Side-chain swaps in a minibinder against LptC

The target is the LPS export ABC transporter periplasmic protein LptC from a Gemmatimonadota bacterium.

Target sequence: MLWFGAMRPWAPGIAAALVAVVSACGEVAEAPTVDDDFMSVDYIIMEGMENVMTKEGVRSGLVISDSSYIYEDSSTAQLFGVRMTLYTDPGGVTRSRLTADRGWLNERTDELTAIGNVILEIPADGRRIETPELHYDPVRDEISSDSSTIQILDGSRTRATCGFRSDLQFRNFNLCGPVGDIPSRGPGG

Starting binder sequence: MIKKVYIRMSDKEKKEKLLSSLERVFKFLGIKNPEVIEEIIKKAEELMYKTDDNDPFVLSFEVR

Folding the sequences together gives this model.
Amino acid sequence: MLWFGAMRPWAPGIAAALVAVVSACGEVAEAPTVDDDFMSVDYIIMEGMENVMTKEGVRSGLVISDSSYIYEDSSTAQLFGVRMTLYTDPGGVTRSRLTADRGWLNERTDELTAIGNVILEIPADGRRIETPELHYDPVRDEISSDSSTIQILDGSRTRATCGFRSDLQFRNFNLCGPVGDIPSRGPGG
Amino acid sequence: MIKKVYIRMSDKEKKEKLLSSLERVFKFLGIKNPEVIEEIIKKAEELMYKTDDNDPFVLSFEVR
Repeated sequence: MLWFGAMRPWAPGIAAALVAVVSACGEVAEAPTVDDDFMSVDYIIMEGMENVMTKEGVRSGLVISDSSYIYEDSSTAQLFGVRMTLYTDPGGVTRSRLTADRGWLNERTDELTAIGNVILEIPADGRRIETPELHYDPVRDEISSDSSTIQILDGSRTRATCGFRSDLQFRNFNLCGPVGDIPSRGPGG
Repeated sequence: MIKKVYIRMSDKEKKEKLLSSLERVFKFLGIKNPEVIEEIIKKAEELMYKTDDNDPFVLSFEVR
């Protein structure tokens, strides 16, 4: 049994602080709860997550979240307060930025599903995309949504009623069922 | 930028899963200093050894 307060619980030169809790009643973290009935209580909660994504040894992106949940024997992390940056290769010019309320990140493939108030910005085009759900698939070189999506480009506002699909270079950006203001020829597509 | 970790494990016979879970945490938090990593692992193993077999293992720590 670890001593409460008998461990010098902090060290000035070490950023790590270890707190042990053995409880008959308090085995579940109070803040975010796990809603999956299959989870028998093995999980990891992290605050300040930062995942560097690489493609063939070159940095391709960065995923940051305010908190994340990892479940036993899963390569998928549940994320809250999601921010993703995709880079041009090499060396870090921002190709796009994404924010979302929640997401699911596959640690092995770097696939991300972003959910809730999803905003994708593509600075080179001046393009902004707003959607309730977005899928990032680096294996298939694709970013997409099947949900109703708003595009804002050159002051024009277009609703893609059935979503959108694009490659990760944003050279082939295709809206599904567009209505409203439709730019005749926006940058990149 | 303080990074906080909370780990809960119901099966304490899975000591090897503790190490793999910590490796995932270190990757996700960008913790690369080997002295910090070794200290966290050592303390986590000590806590697991001292945790009653009937209680879930719970580990919490912070990193700057």

Every structure and binding outcome described here is a computational prediction, not a measurement.

The first mutant is K4R, in the binder's first strand, where Lys4 lies against target Glu47 and pairs with its backbone. The prediction for K4R is that binding is up, and it becomes the running best. Arg4 adds a salt bridge to Glu47, and in a shifted pose binder Lys3 bridges to target Glu50. Arginine's broad charged group probably reaches the carboxylate more readily than lysine's amine.

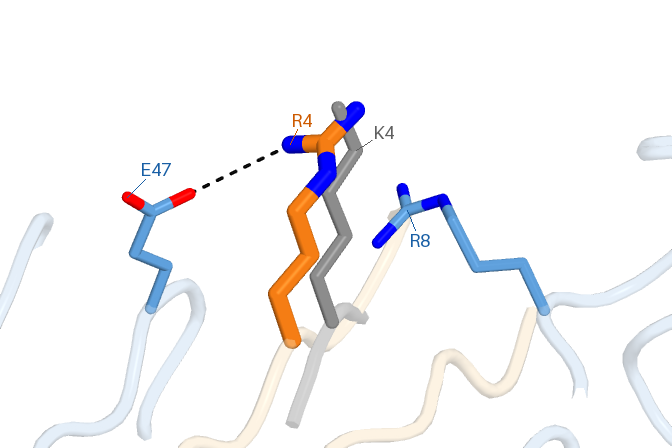
K4R near target Arg8 and Glu47, with the old side chain gray, the new one orange and target residues blue. The close-ups each come from a single predicted structure, whose polar contacts are dashed; only those that persist from model to model count as bonds in the text.

Y49K replaces Tyr49, in the binder's second helix, which has no lasting target contact. With Y49K in place, the target is predicted to be engaged less well than by the running best. The mutant cannot be placed reliably on the target, so contacts offer no explanation; the tyrosine may support the binder's own fold.

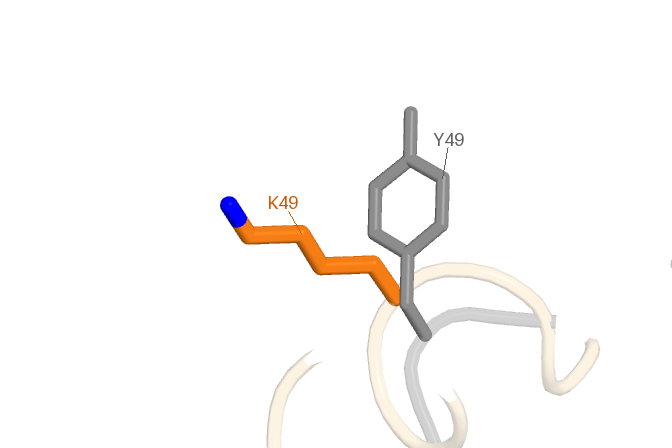
Y49K, with no target residue close enough to be drawn.

Y6E/D11S alters the binder's first strand and the following loop. Tyr6 touches target Val28 and Ile45, pairing with the latter's backbone, while Asp11 grazes target Asp42. Modelled against the target, this mutant shows a large gain in affinity and becomes the running best. Glu6 retains the pairing and hydrogen-bonds to target Tyr43, while Ser11 has no steady partner. Binder Lys14 and Lys27 gain polar contacts with target Asp42 and Asn51, and binder Lys17 loses its bridge to target Glu72. The bond to Tyr43 and the removal of a negative charge near Asp42 could both contribute.

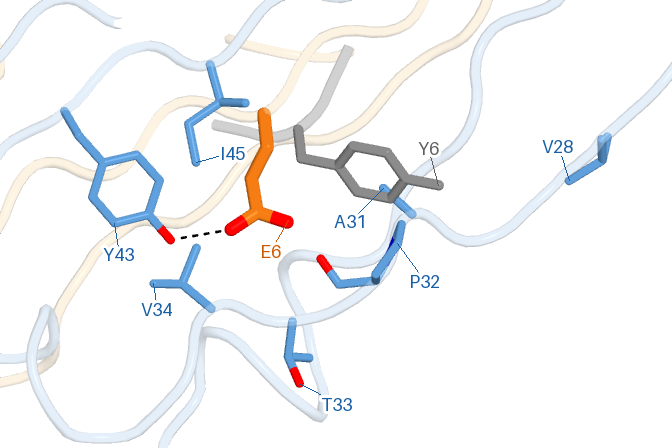
Y6E with target Tyr43, Ile45, Val28 and nearby residues.

R4K/E6Y restores two starting residues, replacing the binder side chains that bond to target Glu47 and Tyr43. Compared with the running best, it is predicted to reduce affinity greatly. Backbone pairing survives, but the salt bridge to Glu47 and the hydrogen bond to Tyr43 disappear, as do the recent contacts of binder Lys14 and Lys27. The strand appears to benefit from polar side-chain bonds, though the two swaps cannot be weighed separately.

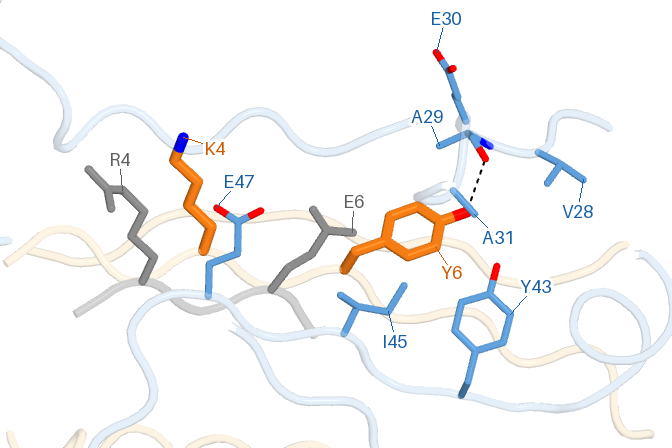
R4K/E6Y with target residues including Tyr43, Ile45 and Glu47.

In R8V/S20R/G30N, the outgoing binder Arg8 touches target Ser40 and Tyr43 and bonds to the backbones of Met39 and Tyr43. Binder Ser20 has no steady partner, and Gly30 brushes target Glu50. This mutant is predicted to lose much affinity. Val8 holds only Tyr43, and binder Glu6 loses that residue, although Arg20 gains a bridge to target Glu72. Losing the reach of Arg8 is one plausible cause.

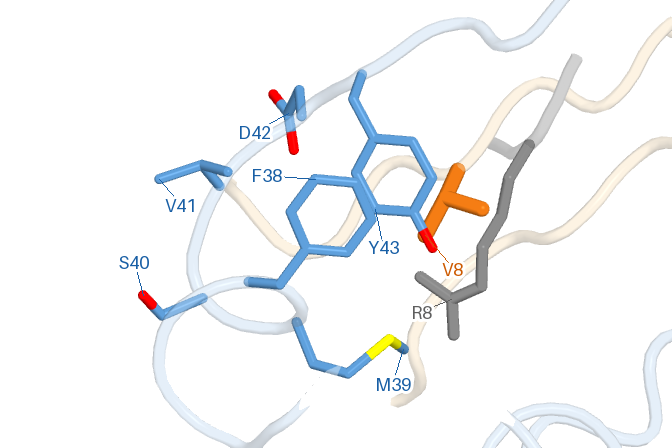
R8V with the target stretch from Phe38 to Tyr43.

M9I/S20R/G30N combines the same swaps at positions 20 and 30 with one at binder Met9, which skims target Asp42. The prediction is that binding is up, and all three swaps enter the running best. Ile9 remains marginal and Arg20 has no steady contact, but Asn30 settles against target Glu50 and binder Ser21 against target Ile44. No single swap can be credited, although the comparison points to R8V as the previous mutant's likely liability.

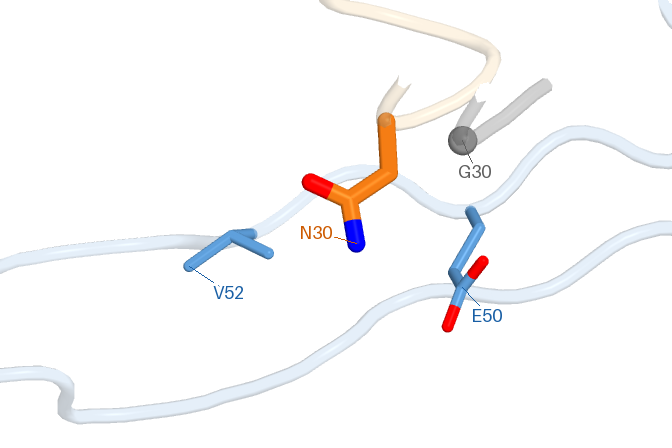
G30N with target Glu50 and Val52.

N30I replaces the binder loop asparagine that rests against target Glu50. With N30I in place, the target is predicted to be engaged far less well than by the running best. Ile30 still meets Glu50, but the pose moves, separating binder Phe28 from target Ala77 and binder Leu29 from target Met46. A branched hydrophobic residue may suit this turn less well than asparagine or glycine, which both tolerate unusual backbone angles.

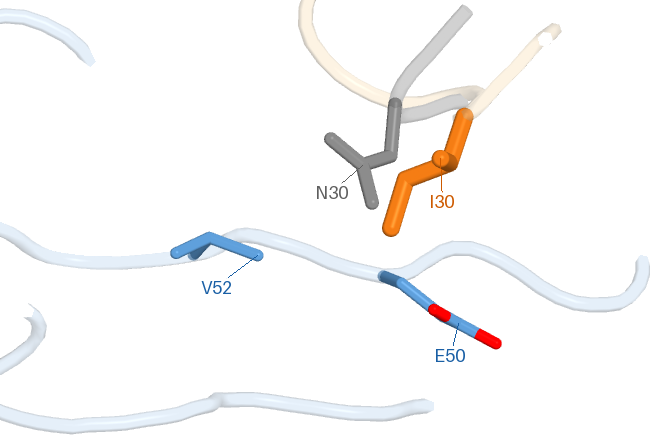
N30I with target Glu50 and Val52.

F57E changes Phe57, on the binder's second strand and without steady target contact. Modelled against the target, it shows a large loss in affinity. Glu57 finds no partner either, while binder Lys3 and Asn30 lose contacts with target Glu50. The effect is presumably indirect, with a charge disturbing packing inside the binder.

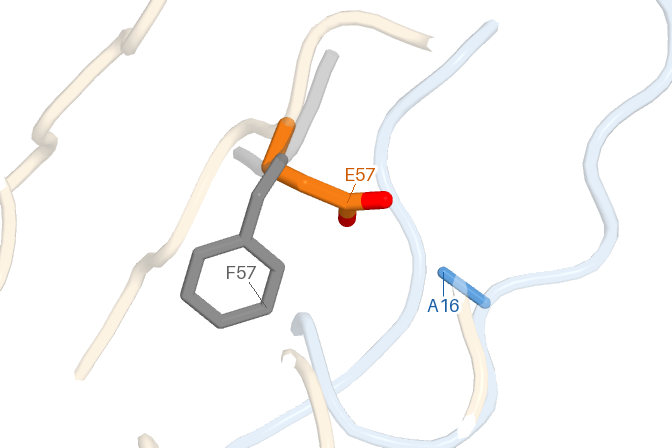
F57E with target Ala16.

S10G removes the side chain of binder Ser10, which hydrogen-bonds to target Asp42 through both hydroxyl and backbone. Compared with the running best, it is predicted to roughly preserve affinity, and it is not carried forward. Gly10 retains the backbone bond, while binder Arg8 loses its bridge to Asp42. That bridge and the hydroxyl both seem dispensable here.

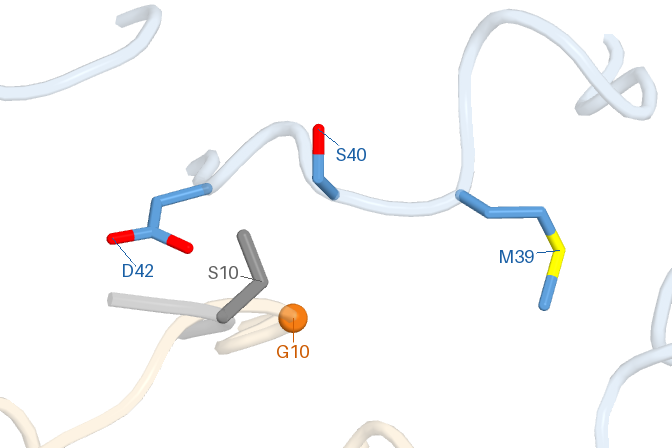
S10G with target Met39, Ser40 and Asp42.

R8V/S10P/F28H alters two parts of the interface. Binder Arg8 and Ser10 together hold target Ser40, Asp42 and Tyr43, while binder Phe28 nestles among target Met46, Met49, Ile70, Ala77 and Glu107. The mutant is expected to lose a great deal of affinity. Val8 keeps only Tyr43, and Pro10 lies along target Met39 to Asp42 without the serine's hydrogen bonds. His28 gains bonds to target Glu50 and Glu107 but leaves Ile70 and Ala77. These bonds may not repay the lost hydrophobic burial, though any of the swaps could be responsible.

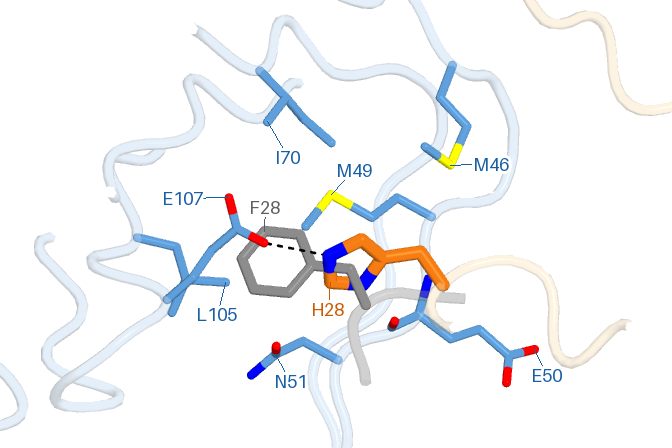
F28H with target residues including Met46, Met49, Ile70 and Glu107.

R4V replaces the binder arginine that bridges to target Glu47. The prediction is that binding is sharply down. Val4 keeps the backbone pairing and still touches Glu47, but cannot form the salt bridge; binder Arg8 also loses its bridge to target Asp42. As with K4R, the ion pair at position 4 appears to matter.

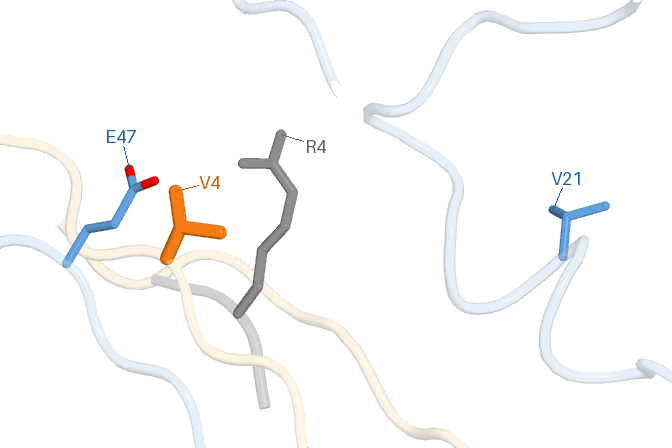
R4V with target Val21 and Glu47.

L29R changes the end of the binder's first helix, where Leu29 leans on target Met46 and Met49. With L29R in place, predicted engagement is far weaker than for the running best. Arg29 keeps Met46 and bonds to the backbone of target Glu47, but leaves Met49, and binder Lys3, Glu6 and Phe28 also lose contacts. A charge is probably costly against this nonpolar patch.

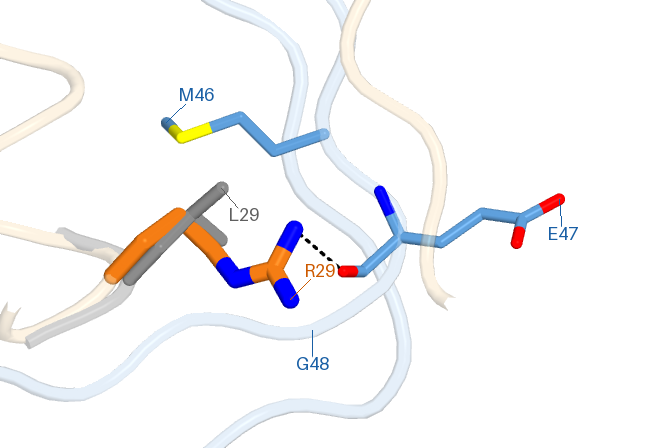
L29R with target Met46, Glu47 and Gly48, the old binder laid onto the new pose.

R8V/L29Y/N30G replaces binder Arg8, which holds target Ser40, Asp42 and Tyr43, along with binder Leu29 on the methionines and Asn30 beside target Glu50. Modelled against the target, it shows a large loss in affinity. Tyr29 reaches further, to target Ile70 and Ala77, and both it and Gly30 pair with the Glu50 backbone. However, Val8 keeps only Tyr43, and binder Glu6 loses its hold there, as in every mutant containing R8V. Losses along the strand may outweigh the new contacts.

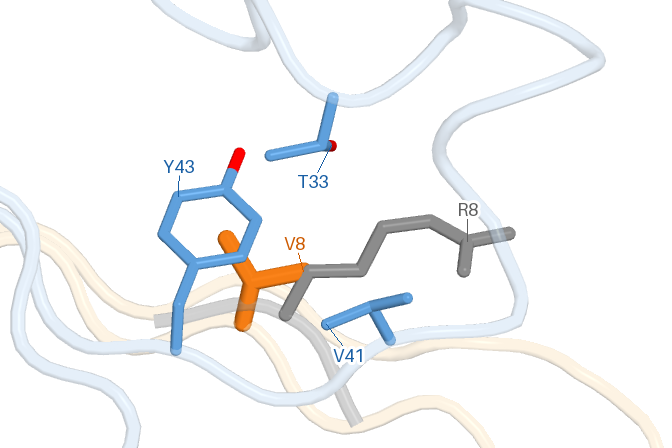
R8V with target Thr33, Val41 and Tyr43, the old binder laid onto the new pose.

S21D changes Ser21, which faces target Ile44 from the binder's first helix. Compared with the running best, it is predicted to reduce affinity. Asp21 still touches Ile44, but binder Glu6 loses its hydrogen bond to target Tyr43. A carboxylate is likely a poorer neighbour for isoleucine than a small neutral group.

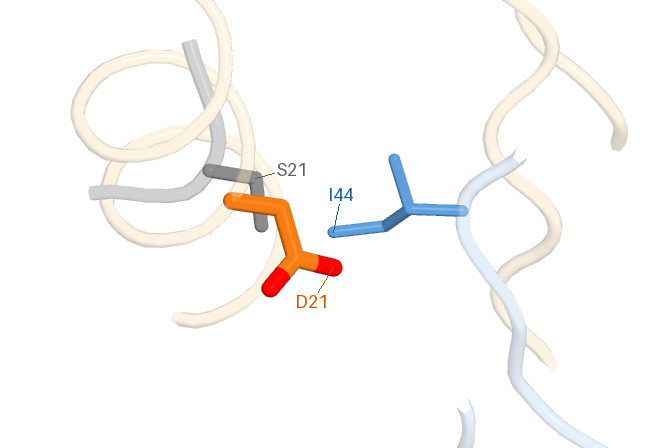
S21D with target Ile44.

R4K/E62A replaces binder Arg4, the partner of target Glu47, and second-strand Glu62, which grazes target Val21. The mutant is predicted to lose affinity. Ala62 gains packing and backbone pairing with target Trp3, while Lys4 lacks the bridge to Glu47. That fits the earlier preference for arginine, though the effect of E62A is not isolated.

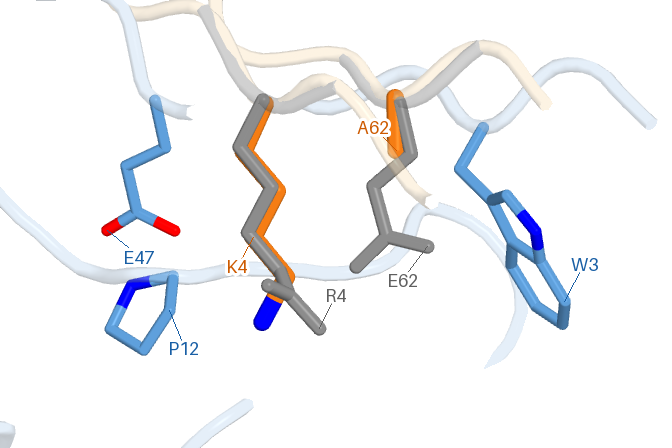
R4K/E62A with target Trp3, Pro12 and Glu47, the old binder laid onto the new pose.

In K27I/L47D/F57H, the outgoing binder Lys27 skims target Glu50, Asn51 and Glu107, binder Leu47 touches target Leu18, and binder Phe57 has no steady partner. The prediction is that binding is down. Ile27 stays peripheral, Asp47 loses Leu18, and His57 remains unengaged. The lost hydrophobic contact or a less stable binder core could account for this.

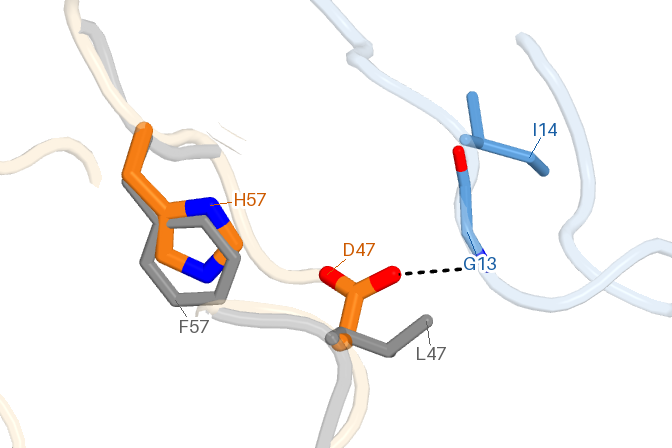
L47D and F57H with target Gly13 and Ile14, the old binder laid onto the new pose.

R4L/I7R/L59F alters both binder strands. Arg4 bridges to target Glu47, Ile7 rests on target Ile44, and Leu59 has no lasting target contact. With these swaps in place, the target is predicted to be engaged far less well than by the running best. No reliable pose emerges, so new contacts cannot be read. Removing the ion pair and placing a charge beside Ile44 are both plausible causes.

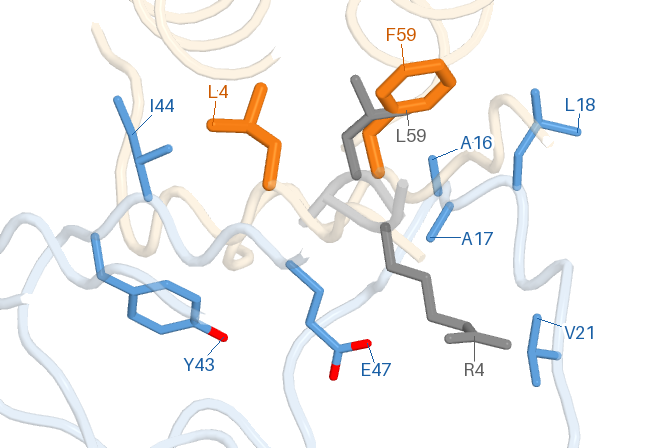
R4L and L59F with target residues including Leu18, Val21, Ile44 and Glu47, the mutant laid onto the earlier design's pose.

L29F replaces the binder leucine that lies on target Met46 and Met49. Modelled against the target, it shows essentially no change in affinity, and Leu29 stays. Phe29 keeps Met46 but not Met49, and binder Val5 takes over from Val25 against Met46. Set beside L29R, this suggests that nonpolar character matters more here than exact shape.

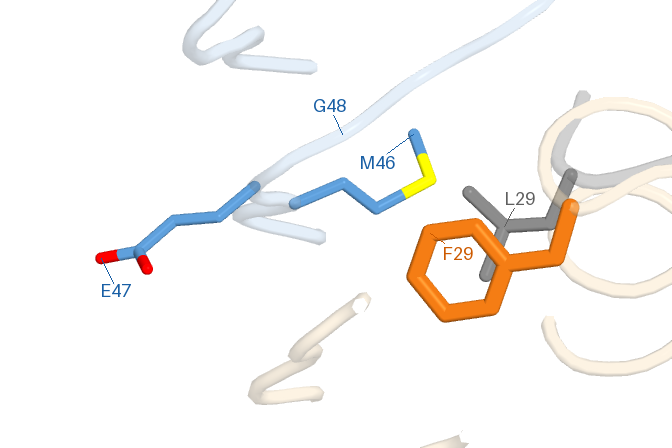
L29F with target Met46, Glu47 and Gly48, the old binder laid onto the new pose.

The best design overall is K4R/Y6E/M9I/D11S/S20R/G30N. It is predicted to bind far better than the starting binder, and its interface is modelled with confidence.

Final binder sequence: MIKRVEIRISSKEKKEKLLRSLERVFKFLNIKNPEVIEEIIKKAEELMYKTDDNDPFVLSFEVR

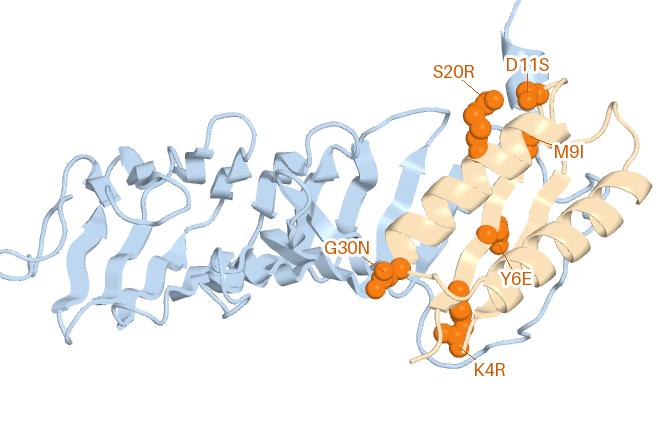
The final complex, with the target pale blue, the binder pale orange and side chains that differ from the start as orange spheres.

The predictions favor a binder whose first strand pairs with the backbone of target Tyr43, Ile45 and Glu47 and reinforces that pairing with long polar side chains. Arginine at binder position 4, bridging to Glu47, has the clearest support. Glutamate at 6, bonded to Tyr43, and arginine at 8, reaching target Ser40 and Asp42, are supported only by combined swaps. Binder Ile7 covers target Ile44, and position 10 accepts serine or glycine, either of which offers Asp42 a backbone hydrogen bond.

On the binder's first helix, the favored arrangement places Phe28 among target Met46, Met49, Ile70 and Ala77, with leucine or phenylalanine at binder position 29, a small neutral residue at 21 and asparagine in the loop at 30. Binder Arg24 bridges to target Glu107, though no mutant tests it. The predictions disfavor aspartate at 21 and arginine at 29, where charge meets nonpolar surface, as well as valine at 4, probably valine at 8, and isoleucine at 30. They also disfavor charged replacements for binder Tyr49 and Phe57, which seem to matter without steadily touching the target.